# Fitting a nanobody to an EthD domain

A phenylalanine on a helix of the target, an EthD domain-containing protein, meets all three binding loops of the nanobody considered here. The structures and binding effects described are all computed, and none has been measured.

Target sequence: MTVNATVLYPTEADATFDLDYYLKTHMPLVSKNWSKYGLKSWQVIQYQTAPDGSKPYNIGALLTWESADGLKNALAGEEAATVFGDVPNFSNKSPIFIAGDIVGTS

Starting nanobody: QVQLQESGGGLVQAGGSLRLSCTTSGFTSRFGLLSWFRQAPGEEREFVGRIFLILGATRYADSVKGRFTISRDNAKNTFYLQMNSLKTEDTAVYYCAAKDLLTGDEYWGQGTQVTVSS

Predicted complex (target, then binder):
């Protein structure tokens, strides 16, 4: 059963985020290190302001995995240090990391 | 201040079991990696197992897979190494370690001796 991992970077007055680095360097690094664990694809979202005027997150990444075991193995693997250790190169804020089963598609 | 403290080491006969504890006071990272390593006299320090805190993912060295299990108690800031079916080659000083994957900061305990007698 495929799963999603979602990584969200917050909107804050002092938050900085280098989107060009993220797209050209970080996300290819993620694919390189985690494809062997079943990472199939990723999408990066630059969020808009919500209708209520709020914008809790600026940037998100949606990662599709072949299985929950693949995601768990990636997080427990040696490569996780390389992937998460790269975060200071593009963000001064810690991300939110959530994951779950993909229980429906169109 | 982050401090790691191992306990539970001792002498055990081959085939026996032992549980090590590591208290991780002051370590609050949501992207934490908690690991056990061991070092026998005259040998290099060897990876035993680890747990990634956010999803509880675990990984073990091939030499201990199926015999050792890592678990944690978040309320006590403690993680454990359950060692079953112990062999004389498991004799070593066992170290716990904690790493913040976002900052790269790494902290080590002082070690606890495990001696497996035949």
């Amino acid at each position: 059963m495929t799963v999603n991992a979602t990584v969200l970077y917050p909107t804050e007055a002092d938050a900085t985020f280098d989107l060009d680095y993220y797209l050209k360097t970080h996300m290819p690094l993620v694919s390189k290190n985690w494809s062997k664990y079943g990472l199939k694809s990723w999408q990066v979202i630059q969020y808009q302001t919500a209708p209520d005027g709020s914008k809790p997150y600026n940037i998100g990444a949606l990662l599709t995995w072949e299985s929950a075991d693949g995601l768990k193995n990636a997080l427990a693997g040696e490569e996780a240090a390389t992937v998460f250790g790269d975060v200071p190169n593009f963000s001064n804020k810690s991300p939110i990391f959530i994951a779950g089963d993909i229980v429906g598609t169109s | 201040q982050v401090q790691l403290q191992e306990s539970g080491g001792g002498l055990v006969q081959a085939g026996g079991s032992l549980r090590l504890s590591c208290t991780t006071s002051g370590f609050t990272s949501r992207f934490g990696l908690l690991s056990w390593f061991r070092q026998a006299p005259g040998e290099e320090r060897e990876f035993v197992g680890r747990i990634f805190l956010i999803l509880g993912a675990t990984r073990y060295a091939d030499s201990v897979k199926g015999r050792f299990t890592i678990s944690r108690d978040n309320a006590k800031n403690t993680f454990y190494l359950q060692m079953n079916s112990l062999k004389t080659e498991d004799t070593a000083v066992y170290y716990c370690a904690a790493k913040d994957l976002l900052t790269g900061d790494e902290y080590w305990g002082q070690g606890t001796q495990v001696t497996v007698s035949s």

Numbering runs sequentially along each chain and follows no antibody scheme. That phenylalanine is target F84, and binder F31, F52, L101 and L102 gather around it. Nearby lie a target helix bearing L75 and a strand bearing F97, preceded by the loop residues S94 and P95. Every substitution is made in the binder, and each design is compared with its parent, the best design so far.

## CDR2, between helix and strand

Would L to P at position 55 help or hurt the predicted interaction? Hurt, so the parent stays. Binder L55 rests against target L75 and F97, whereas the proline design cannot be placed reliably. Proline shortens the side chain's reach and restricts the backbone, and either could be responsible.

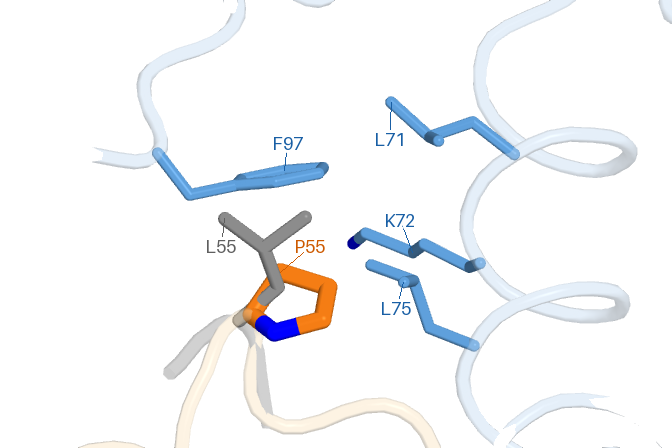
L to P at position 55, laid onto the parent's pose near target L71, K72, L75 and F97, with the old side chain gray, the new one orange and the target blue. Only one of the repeated predictions is pictured each time, with dashes for its possible hydrogen bonds; the text counts only contacts that most of the models share.

Does I to F at position 54 push predicted affinity up or down? Neither, it seems, and isoleucine stays. It touches target F97, while the larger ring also reaches L75, I98 and A99. However, binder L55 loses its hold on target L75 and F97, so the gain and loss may cancel.

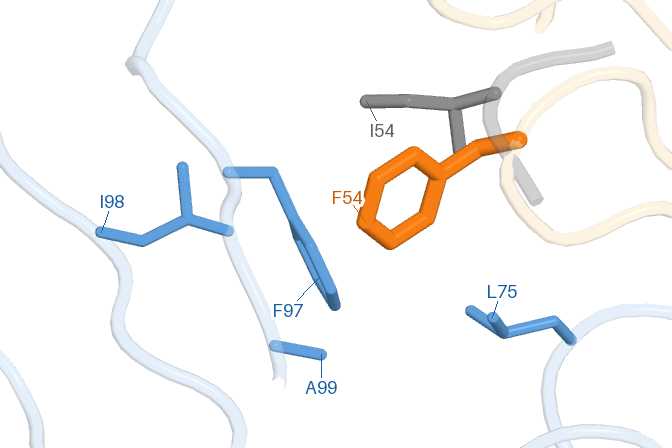
I to F at position 54, with target L75, F97, I98 and A99.

Is T to I at position 58 expected to gain affinity? No, the prediction is about the same, and threonine remains. Both residues only graze target A76, so the added hydrophobic surface probably has little to cover.

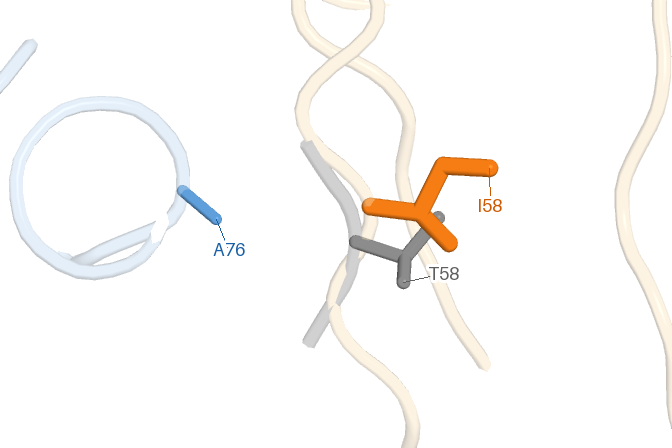
T to I at position 58, beside target A76.

## CDR3 and CDR1, around target F84

True or false: L to I at position 102 would favor modelled binding. True, by a large margin, and this design becomes the parent. Isoleucine keeps leucine's contacts with target F84, V87 and S94 and adds P88. Elsewhere, binder A57 gains target L75 and binder L101 gains target A80, though binder L55 leaves target F97. Branching closer to the backbone may let a side chain of the same size sit more snugly.

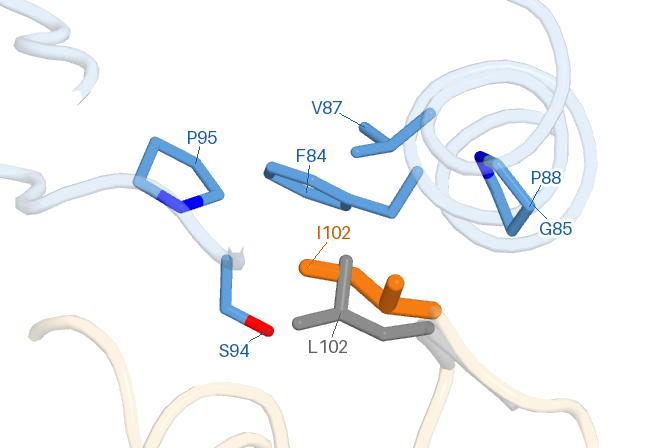
L to I at position 102, among target F84, V87, P88 and S94.

Would F to Y at position 31 help or hurt computed binding? Hurt, and the parent is kept. Phenylalanine lies against target F84, P95 and F97. Tyrosine trades F97 for S94 and hydrogen-bonds to the P95 backbone, while binder R30 loses its bonds to the backbone of target S94 and P95. The two binder neighbors may be competing for one stretch of backbone.

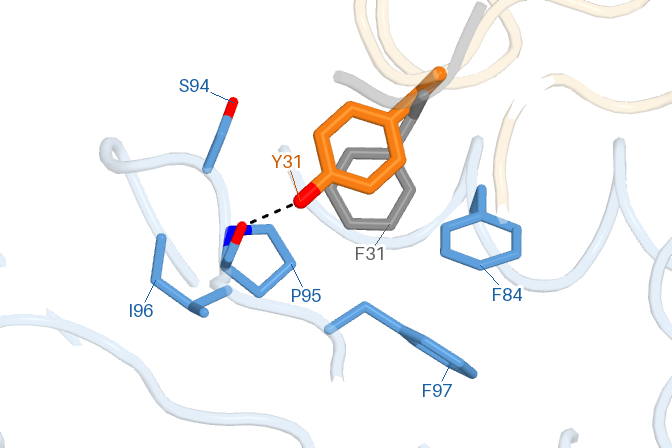
F to Y at position 31, with target F84, S94, P95 and F97.

Which way do you think R to L at position 30 moves predicted affinity? Down, so it is set aside. Arginine hydrogen-bonds to the backbone of target S94 and P95, but leucine finds no lasting contact. The likely cost is losing those bonds with nothing to replace them.

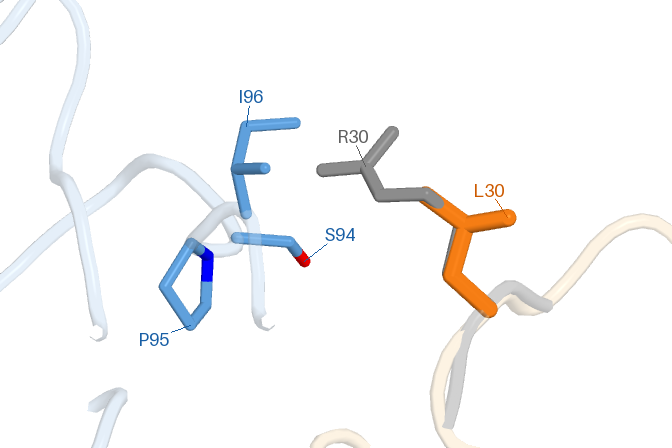
R to L at position 30, near target S94, P95 and I96.

Is I to F at position 102 a predicted gain in affinity? No, it is a large loss, and isoleucine stays. The ring keeps target V87, P88 and S94 but exchanges F84 for K93. Binder F31 shifts from target F97 to S94, and hydrogen bonds vanish between binder R30 and target P95 and between binder L101 and target G85. The ring seems too bulky to fit without disturbing its neighbors.

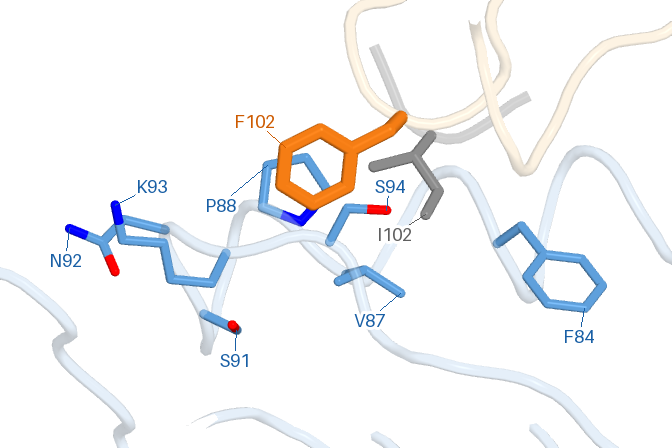
I to F at position 102, with target F84, V87, P88, K93 and S94.

True or false: F to L at position 31 would favor predicted binding. False; it strongly disfavors it, and the parent stands. Leucine still touches target F84, P95 and F97, yet binder R30 loses its bond to target P95, and binder A57 and L101 slip from target L75 and A80, respectively. A broad, flat ring may seat the whole interface in a way leucine cannot.

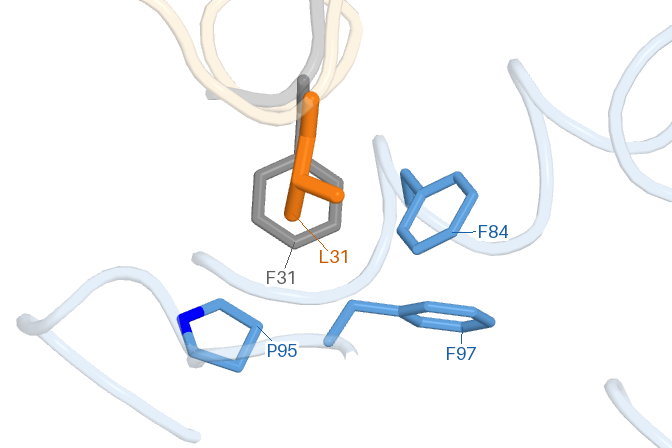
F to L at position 31, facing target F84, P95 and F97.

## CDR2 and its neighboring loops, along the helices

Would F to L at position 31, R to Y at position 50 and F to S at position 52 together help or hurt the modelled interaction? Hurt, and none is kept. Binder L31 holds target F84 and P95 but loses F97. Where binder R50 bonds to the backbone of target A76 and G77, tyrosine bonds only to A76 and leans on it. Serine merely brushes target L75, where binder F52 covers both L75 and F84. Binder I54 gains target F84, while binder L101 loses target A80. Removing two rings from around target F84 plausibly matters, but the individual shares are unclear.

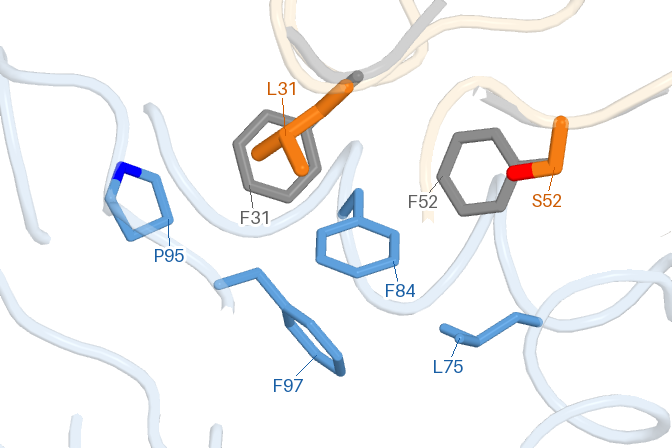
F to L at position 31 and F to S at position 52, with target L75, F84, P95 and F97.

Does L to G at position 55 send expected affinity up or down? Far down, so leucine stays. In this parent it nestles against target L71, L75 and A99, and the glycine design has no dependable placement. Glycine probably leaves that hydrophobic patch uncovered and may also loosen the loop.

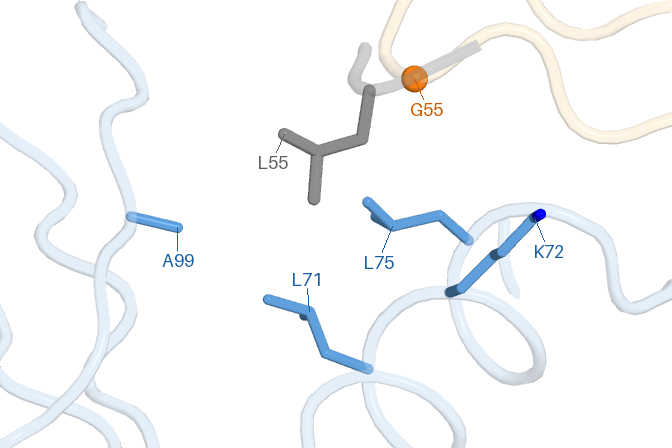
L to G at position 55, near target L71, K72, L75 and A99.

Does G to D at position 56 bring a gain in computed affinity? Yes, and this design becomes the parent. Neither residue touches the target steadily, so the contacts do not explain the improvement. An effect on loop shape or charge is possible.

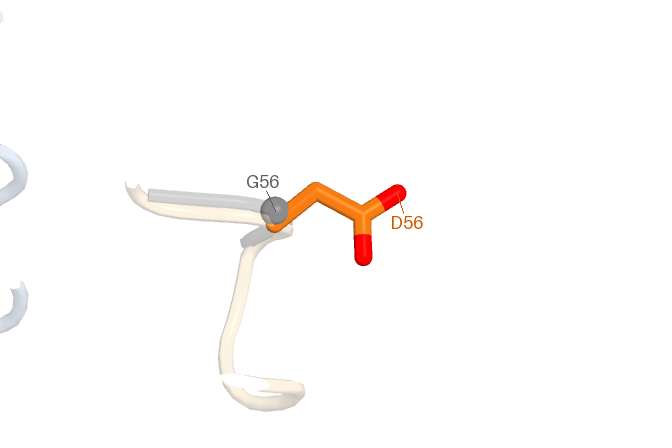
G to D at position 56, with no target residue close enough to draw.

True or false: L to M at position 101 would favor predicted binding. False; it makes little difference, and leucine remains. Methionine preserves the contacts with target A80 and A81 and the backbone hydrogen bond to G85, although both it and binder I102 lose target F84. A flexible hydrophobic chain seems acceptable here while that bond survives.

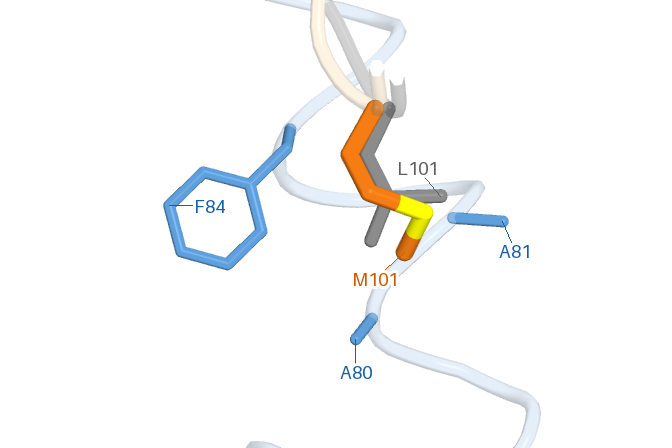
L to M at position 101, beside target A80, A81 and F84.

## CDR1 and CDR3, by the target's S94 and P95 loop

Would R to D at position 30, F to Y at position 31 and L to Y at position 34 together help or hurt predicted binding? Help, and all three pass into the new parent. Aspartate gives up arginine's bond to the target P95 backbone and makes no steady contact. Binder Y31 now bonds to that backbone while keeping the ring contacts with target F84, P95 and F97. Binder position 34 has no stable contact before or after.

Tyrosine at 31 alone lowers predicted binding beside binder R30, so removing arginine may relieve their competition. That remains an inference, since no single substitution here can claim the credit.

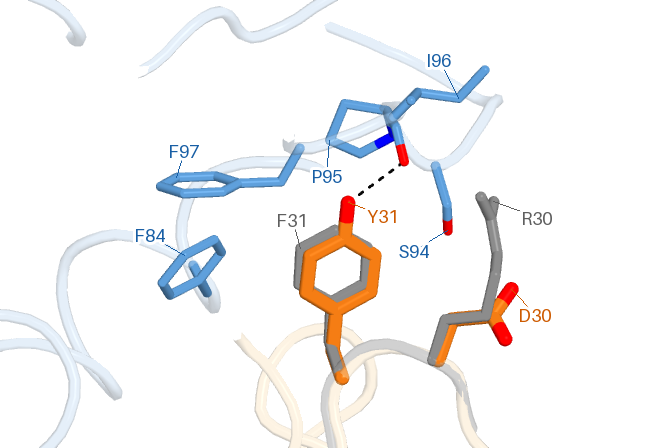
R to D at position 30 and F to Y at position 31, with target F84, S94, P95 and F97.

Where do D to N at position 100, L to M at position 101 and I to F at position 102 together take modelled affinity? Sharply down, and the parent stays. Binder position 100 has no steady contact either way. Methionine keeps target A80, A81 and F84 but loses the backbone bond to G85. Phenylalanine keeps target F84, V87 and S94 but trades P88 for P95, and binder I54 gains target F84. The new ring is the likeliest culprit, since on its own it also breaks the bond to target G85.

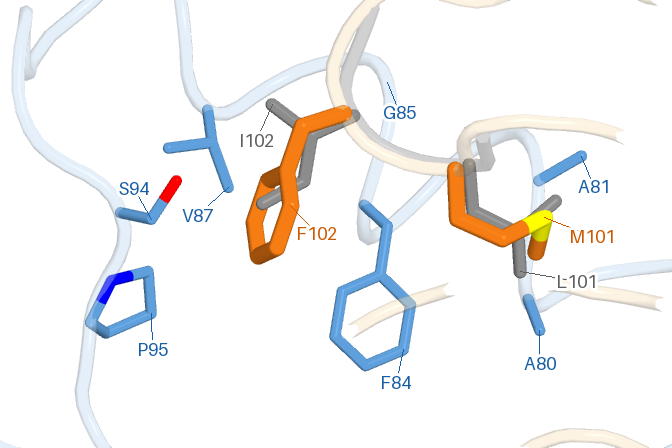
L to M at position 101 and I to F at position 102, with target A80, A81, F84, G85, V87, S94 and P95.

## The hydrophobic surface from target L75 to F97

Is L to T at position 55 predicted to gain affinity? No, it loses a great deal, and leucine is retained. Leucine spans target L71, L75 and A99, while the threonine design yields no trustworthy bound arrangement. Threonine is probably too short and polar for this patch.

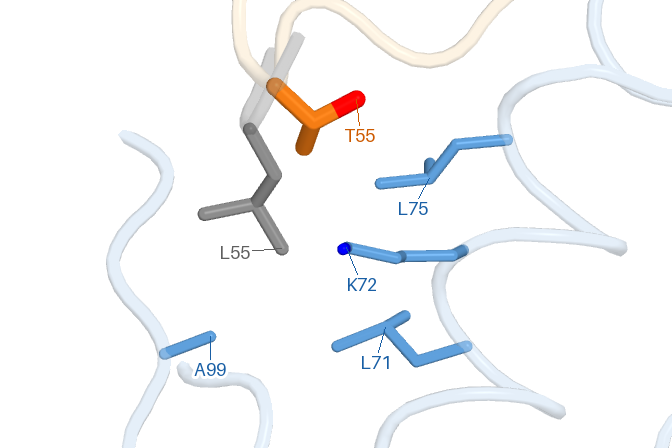
L to T at position 55, near target L71, K72, L75 and A99.

True or false: F to W at position 52 would favor computed binding. False; it disfavors it greatly, so phenylalanine stays. Both rings contact target L75 and F84, and the only loss is binder R59's contact with target A76. Tryptophan may crowd the site, but the contacts hardly explain so large a drop.

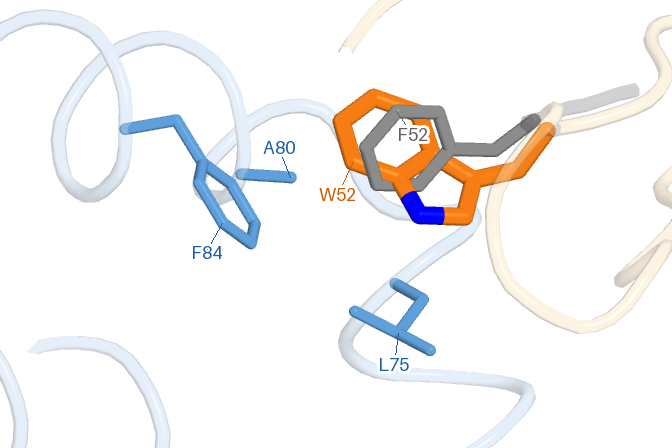
F to W at position 52, with target L75, A80 and F84.

Would Y to V at position 31 help or hurt the predicted interaction? Hurt badly, and tyrosine stays. Valine reaches only target F84, giving up P95, F97 and the backbone hydrogen bond, while binder A57 loses target A76. It appears too small to bridge helix and strand.

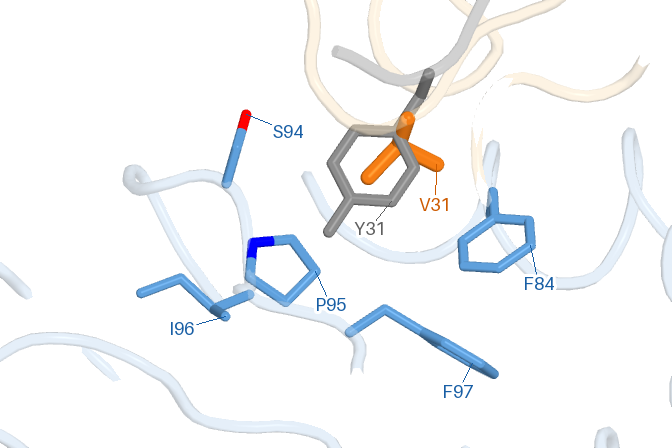
Y to V at position 31, with target F84, S94, P95 and F97.

## The whole interface

The best design carries R to D at position 30, F to Y at position 31, L to Y at position 34, G to D at position 56 and L to I at position 102. It is predicted to bind far better than the starting nanobody, and its interface is modelled with confidence.

Final nanobody: QVQLQESGGGLVQAGGSLRLSCTTSGFTSDYGLYSWFRQAPGEEREFVGRIFLILDATRYADSVKGRFTISRDNAKNTFYLQMNSLKTEDTAVYYCAAKDLITGDEYWGQGTQVTVSS

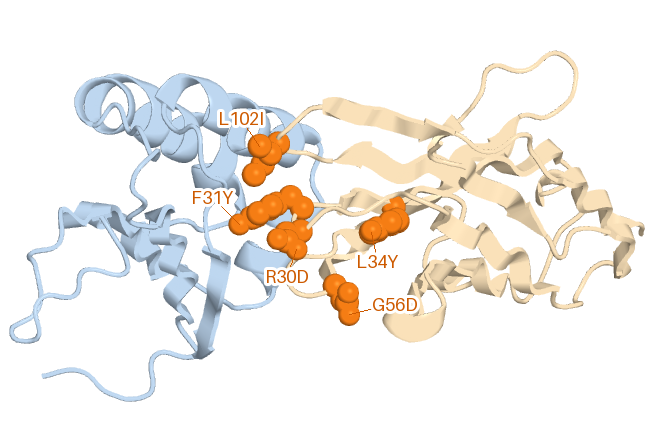
The final complex, with the target pale blue, the binder pale orange and the side chains that differ from the start as orange spheres.

The predictions favor closely fitted hydrophobic side chains around target F84: an aromatic ring at binder position 31, phenylalanine at 52, isoleucine at 102, and leucine or methionine at 101 with its backbone bonded to target G85. They also favor leucine at binder position 55, covering target L71, L75 and A99, while 54 and 58 tolerate the substitutions tried.

Among polar contacts, they favor a hydrogen bond to the target P95 backbone, from binder R30 beside F31 or, better, from Y31 accompanied by D30 and Y34. Aspartate is preferred to glycine at binder position 56 despite making no steady contact. Binder R50 bonds to the target A76 backbone and forms a salt bridge with target E78, though its contribution is never tested alone.

The predictions argue against proline, glycine or threonine at binder position 55, against leucine or valine at 31, and against extra bulk at 52 or 102.